User: What surface does this minibinder cover on its target, a DUF7674 domain-containing protein from the Parcubacteria group?

Target: MIKDKYMENINYQNVIAQLLKTLPEFSRTYKKLLTDFDDDVGQHIIFGELTRFTIRKYKIAAQMQKKDKVRYAAALDVVKKIIKFIEVCLMARDPKVRELAAFSFLENLWQAGKYYNAMKGMLSKGAKTELERIDVWWEHLGEQKAASQS

Starting binder: SLRELWKQYMKKIQFLRNEASKSSDSESLFAEIREVKKDFREQYLKLAKALNVDFMDEEDFEEEDDE

Predicted starting complex, target first:
């Protein structure tokens, strides 16, 4: 209940602080990201890396499902927590926060490859609808480029 | 490398979105963002196929050293 009120105040300025507070499991990756980009990072770079971190955690969960139930549950819990955070961002009043979730997380989810459909299945109805809008947008861009190049 | 392609892409996206937030003529910047995203996806898929690797597997190799 109290956490819901704090998440209602999420905005572009505080979104990274809220991410790291909600998802301490991402903190090591975030520190590596800062070093990798010479501390020249912004919210879009961070959300892009969060997507790839989420995909890595899902791959671990899929690999451990029948081999190690403790590691499976831990990895899947991280994926679920990240998805919940992204879904809050998609509902944020600040349109810049909604853009981070849509265009730097959902739009990069195709990088999951063979795990893409399974990860899409974990999304809420609203997040899944937003992802499908992005997929249609990609199809239009593909058609436009092919037409202009021929 | 796939990791380097990703880094260059994200730096470019961040720069363009920051410029679009400052500019009254943002339509051309959004058009450029759309082209950059499209070009990245095509380049990434092409390079992954050429390297005969699954998505992110080359990049995930560095993360596996922790285990």
């Amino acid at each position: 209940m109290i956490k819901d009120k704090y998440m209602e105040n999420i905005n572009y300025q505080n979104v990274i602080a809220q991410l790291l507070k909600t998802l301490p499991e991402f903190s090591r990756t975030y520190k590596k990201l800062l070093t990798d980009f010479d501390d020249d990072v912004g919210q879009h770079i961070i959300f892009g890396e969060l997507t790839r971190f989420t995909i890595r955690k899902y791959k671990i969960a899929a690999q451990m499902q029948k081999k190690d139930k403790v590691r499976y549950a831990a990895a899947l819990d991280v994926v679920k927590k990240i998805i919940k955070f992204i879904e809050v961002c998609l509902m944020a009043r600040d349109p810049k926060v909604r853009e981070l979730a849509a265009f730097s997380f959902l739009e990069n989810l195709w990088q999951a490859g063979k795990y893409y459909n399974a990860m899409k299945g974990m999304l809420s109805k609203g997040a899944k609808t937003e992802l499908e809008r992005i997929d249609v947008w990609w199809e239009h861009l593909g058609e436009q480029k092919a037409a202009s190049q021929s | 490398s796939l990791r380097e392609l990703w880094k260059q892409y994200m730096k470019k996206i961040q720069f363009l979105r920051n410029e679009a937030s400052k500019s009254s003529d943002s339509e051309s910047l959004f058009a450029e963002i759309r082209e950059v995203k499209k070009d990245f996806r095509e380049q990434y898929l092409k390079l992954a196929k050429a390297l005969n690797v699954d998505f992110m597997d080359e990049e995930d190799f560095e993360e596996e050293d922790d285990e």

Advisor: A mostly helical one. Binder helix 1 lies along the target's D36, F37 and G42 to E49, helix 2 meets its F103, E107, W110 and W138, and the acidic tail faces its R52, R56 and K59. All structures and binding effects here are computed predictions, not measurements.

User: Binder F40 rests on target W110. By your best estimate, does F40→Y strengthen, weaken or preserve binding?

Advisor: Preserves it, by this estimate. The ring stays on W110 and the tyrosine hydrogen-bonds to target Q111. The starting design remains the parent sequence, which changes only when a design improves on it.

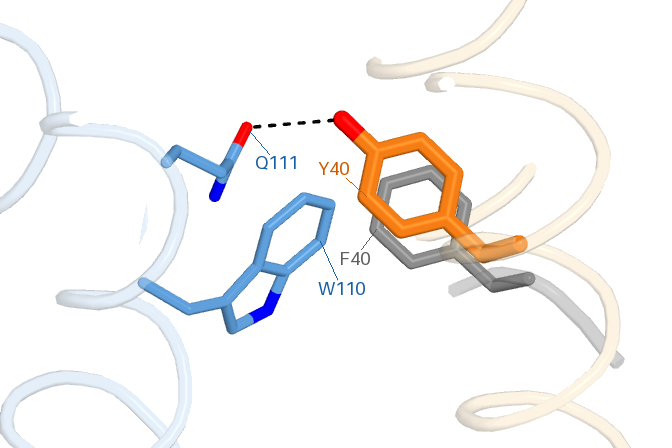
F40→Y beside target W110 and Q111, with the old side chain gray, the new one orange and target residues blue. In every panel, a dashed line is a polar contact in that particular model; the text counts only contacts that most of the models share.

User: Binder F61, in helix 3, has no lasting target contact. Does F61→L compromise recognition?

Advisor: No, predicted recognition is unaffected. Leucine reaches target K59, to no evident benefit.

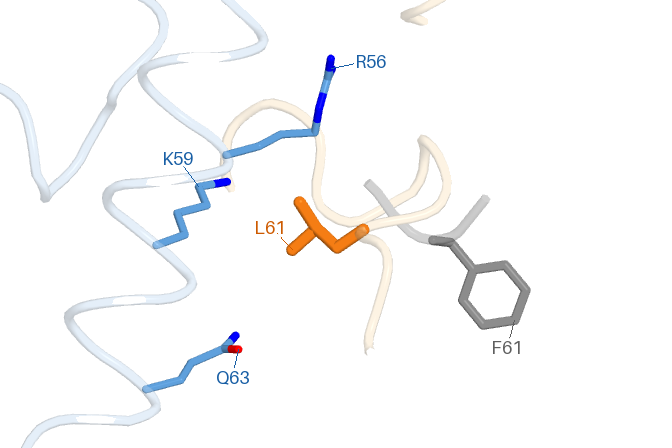
F61→L near target R56, K59 and Q63, with the old binder overlaid on the new pose.

User: Binder E63 grazes target K32. Report the expected outcome of E63→I.

Advisor: Likely comparable to the parent sequence. Isoleucine makes no stable contact, and there was probably little to lose.

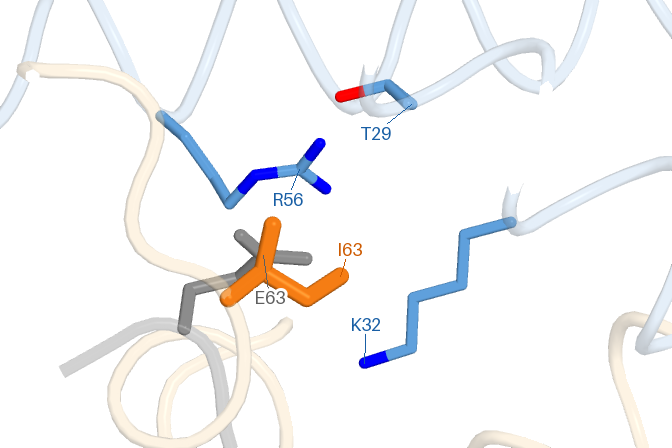
E63→I near target T29, K32 and R56.

User: Binder Y9 brushes target N108, while Q14 lies against target V41, G42 and I45, hydrogen-bonding to the G42 backbone. In the model, do Y9→F and Q14→E tighten or loosen the complex?

Advisor: Neither; the modelled complex is about as tight. F9 still brushes N108. E14 hydrogen-bonds to the backbone of target G42, H44 and I45, so this helix start seems to accept an amide or a carboxylate.

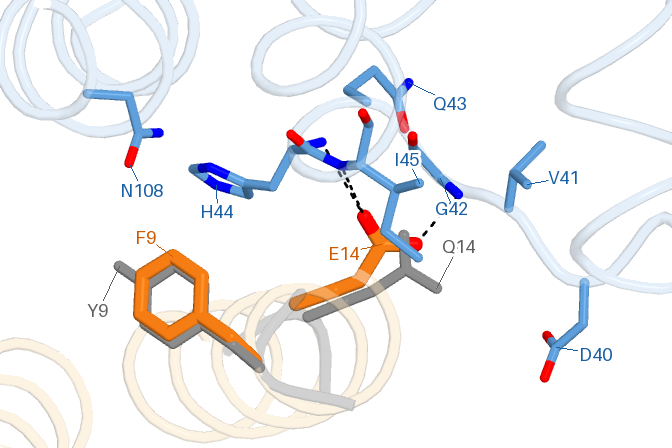
Q14→E and Y9→F with target D40 to I45 and N108.

User: Binder K11 leans on target F37. What is your estimate for K11→Q?

Advisor: Predicted binding is preserved. Glutamine also leans on F37, suggesting that the side chain's carbon stem matters more than its charge.

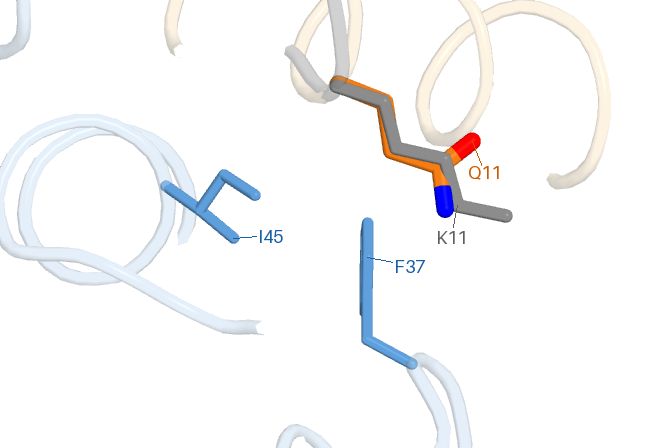
K11→Q beside target F37 and I45.

User: Binder Y44 sits against target W110. Does Y44→I compromise recognition?

Advisor: No, it is predicted to hold. Isoleucine only skims W110, but binder F55 now meets that ring, perhaps compensating. F55 loses its backbone hydrogen bond to target K59, which gains a salt bridge with binder D54.

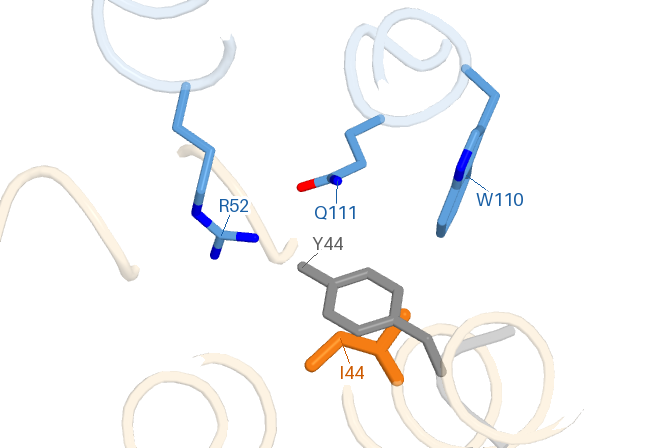
Y44→I near target R52, W110 and Q111.

User: F55, in the binder's loop, contacts target Q111 and G113, and its backbone bonds to target K59. Report the expected outcome of F55→I.

Advisor: Likely comparable. Isoleucine keeps only the Q111 contact, while binder Y44 gains a hydrogen bond to target R52. A ring appears dispensable here.

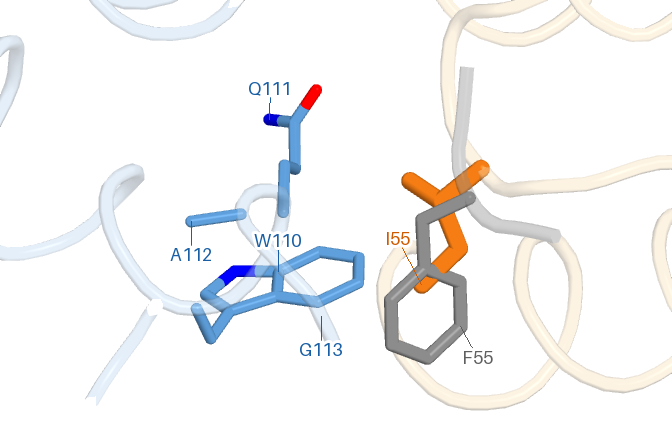
F55→I beside target W110 to G113.

User: Binder R17, in helix 1, touches target H44 and F103 and forms a salt bridge with target E99. Does R17→Y tighten or loosen the modelled complex?

Advisor: It tightens the modelled complex, and this design becomes the parent sequence. Tyrosine keeps only the H44 contact, but binder Q14 now touches H44 and hydrogen-bonds to the backbone of target Q43 and H44. An uncharged side chain may let helix 1 settle better, outweighing the lost salt bridge.

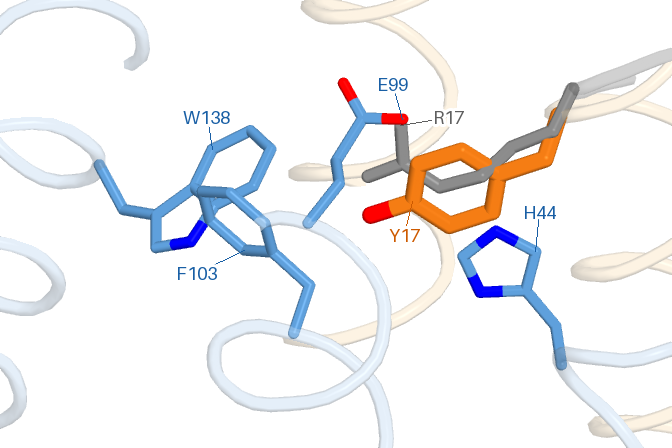
R17→Y among target H44, E99, F103 and W138.

User: Binder R34 now contacts target W138 and G142, bonding to the W138 backbone, and R41 lies on target W110. What is your estimate for R34→D with R41→K?

Advisor: Binding is preserved, by this estimate. D34 touches target L141, K41 stays on W110, and binder K37 loses its hydrogen bond to the target F103 backbone. Neither arginine seems essential.

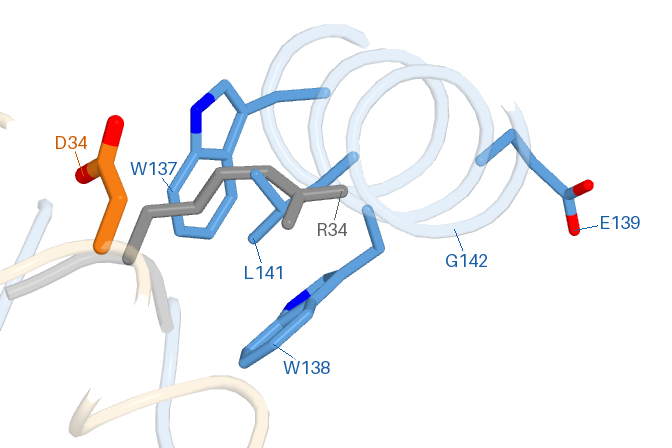
R34→D beside target W137, W138, L141 and G142.

User: Binder M10 rests on target I45, and the terminal E67 has no consistent partner. Do M10→I and E67→W compromise recognition?

Advisor: No, predicted recognition is much the same. I10 nestles against target F37, H44 and I45, a patch suited to nonpolar side chains, while W67 merely grazes target K57 and R71.

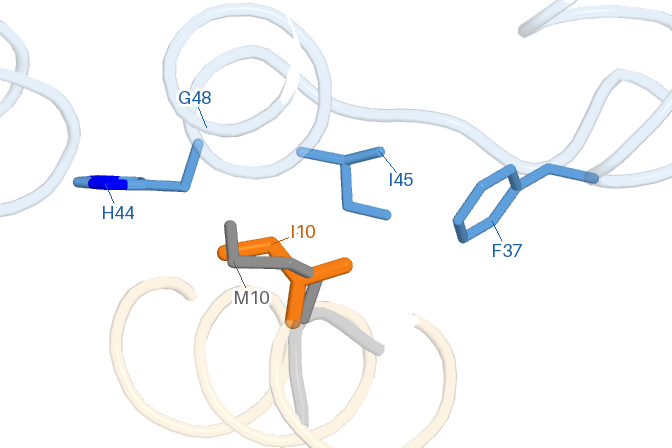
M10→I among target F37, H44, I45 and G48.

User: Binder E64, in helix 3, makes no lasting contact. Report the expected outcome of E64→D.

Advisor: Likely comparable. Aspartate keeps the charge and likewise finds no partner.

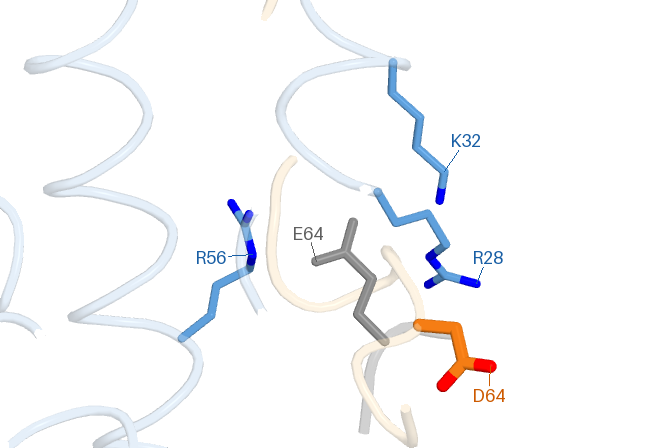
E64→D near target R28, K32 and R56.

User: With binder F40 on target W110 and E64 unengaged, do F40→Y and E64→D together tighten or loosen the modelled complex?

Advisor: They tighten it in the model, and both join Y17 in the parent sequence. Y40 lies against target W110 and Q111 and hydrogen-bonds to target R52 and Q111, while binder M56 shifts from R52 to target K59. D64 remains unengaged. The hydroxyl is a plausible cause, but each substitution was neutral alone, F40→Y before Y17 was present, so the gain may depend on the combination.

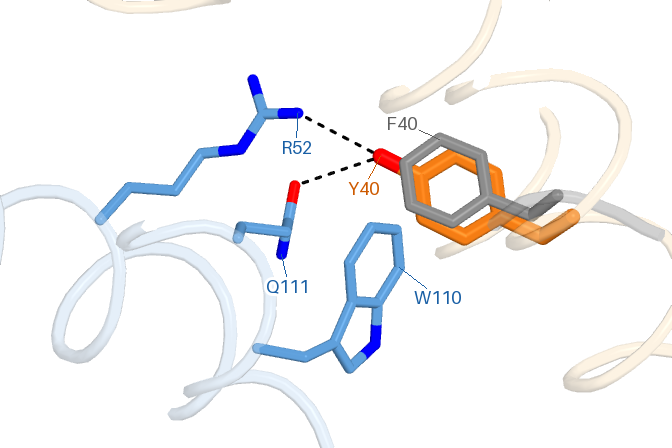
F40→Y with target R52, W110 and Q111.

User: Binder D60 now has no stable contact, and E67 skims target E25. What is your estimate for D60→E with E67→D?

Advisor: They weaken binding, by this estimate. E60 finds no partner, and D67's backbone bonds to target R28. Binder Y40 loses its hydrogen bond to target R52, and binder F55 leaves target R52 and I55 for W110. That rearrangement may be the cost, though neither substitution can be singled out.

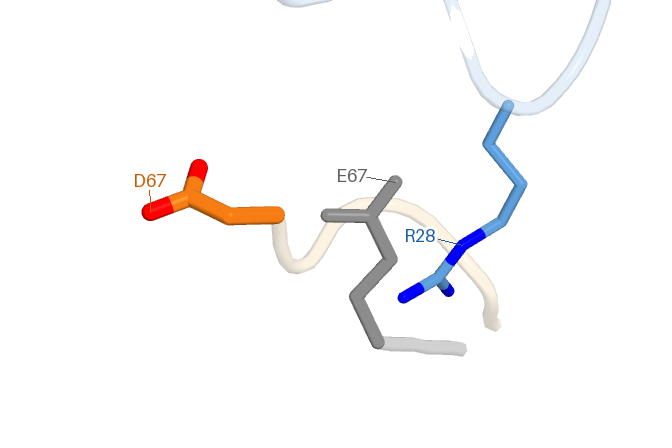
E67→D near target R28, with the old binder overlaid on the new pose.

User: Binder F61 is still clear of the target. Does F61→L compromise recognition in this parent sequence?

Advisor: Yes, predicted recognition is compromised, although the same substitution was neutral earlier. Leucine makes no lasting contact, so the effect is presumably indirect: binder Y40 loses its bond to target R52, and binder M56 slips from target K59 back to R52.

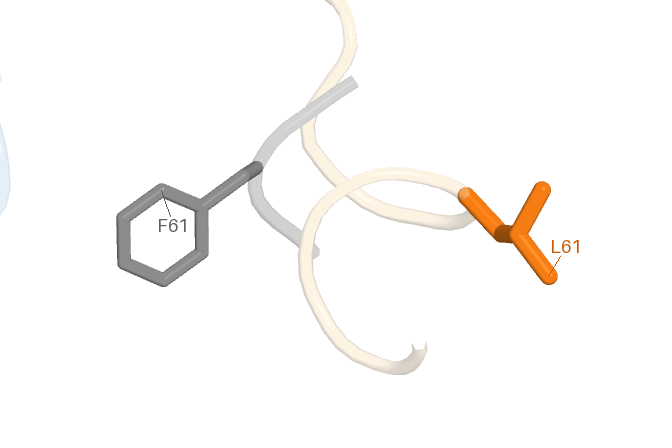
F61→L, with the old binder overlaid on the new pose and no target residue close enough to draw.

User: Binder Y17 rests on target H44, and E67 skims target E25. Report the expected outcome of Y17→M with E67→D.

Advisor: Likely comparable. M17 touches target H44 and F103, binder F30 also reaches F103, and D67 brushes target R28. The bond from binder Y40 to target R52 disappears here too, so either the new packing compensates or that bond is not decisive.

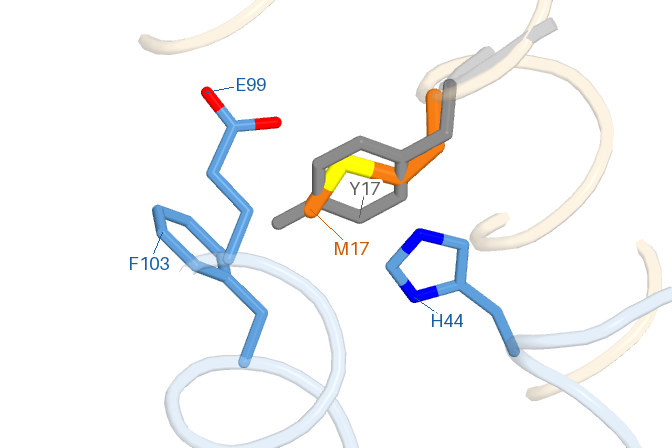
Y17→M near target H44, E99 and F103.

User: Binder K37, in helix 2, lies against target F103, E107 and W138, with a salt bridge to E107 and a hydrogen bond to the F103 backbone. Does K37→N tighten or loosen the modelled complex?

Advisor: It loosens the modelled complex. Asparagine hardly reaches E107 and W138, and binder Y40 again lets go of target R52. The site probably needs lysine's length and positive charge.

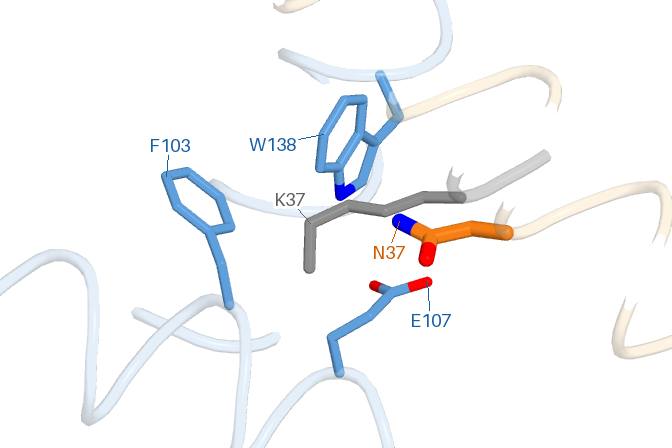
K37→N among target F103, E107 and W138.

User: Binder K7, in helix 1, lies on target D36 and F37, forming a salt bridge with D36 and a hydrogen bond to its backbone. What is your estimate for K7→L?

Advisor: It weakens binding greatly, by this estimate. Leucine still touches both residues but makes neither polar interaction, and the salt bridge from binder E62 to target R56 also goes. Packing alone apparently cannot replace a positive charge beside D36.

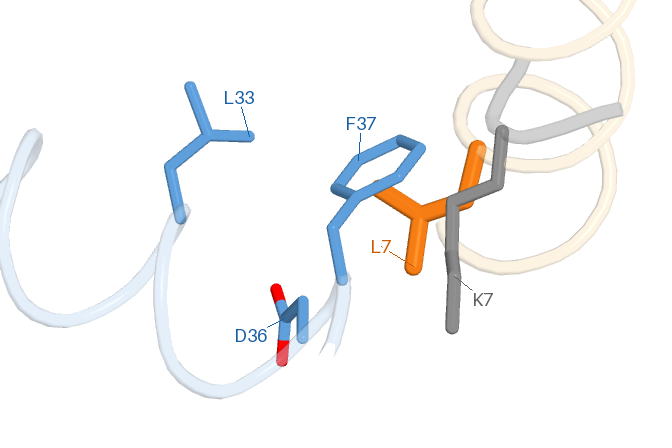
K7→L beside target L33, D36 and F37.

User: Which design is best overall, and what does this target want?

Advisor: The one carrying R17→Y, F40→Y and E64→D. It is predicted to bind far better than the start, with a confidently modelled interface.

Final binder: SLRELWKQYMKKIQFLYNEASKSSDSESLFAEIREVKKDYREQYLKLAKALNVDFMDEEDFEEDDDE

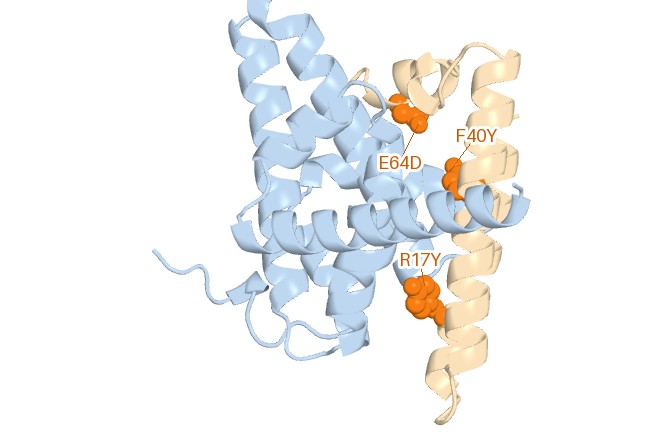
The final complex, target pale blue and binder pale orange, with substituted side chains as orange spheres.

The predictions favor long, positive side chains at binder positions 7 and 37, paired with target D36 and E107. They favor an uncharged residue at 17 against target H44, tyrosine or perhaps methionine, and a hydrogen-bond acceptor at 14 for the nearby target backbone. Position 10 suits a nonpolar side chain on target I45. Tyrosine at 40, in the company of Y17 and D64, combines packing on target W110 with hydrogen bonds to target R52 and Q111. Binder R3 and W6 also engage the target around E49, but remain untested.

Binder positions 11, 34, 41, 44 and 55 tolerate the substitutions tried. The predictions argue against giving up the lysine at 7 or 37, and against assuming that tail residues such as F61 are free to change just because they make no target contact.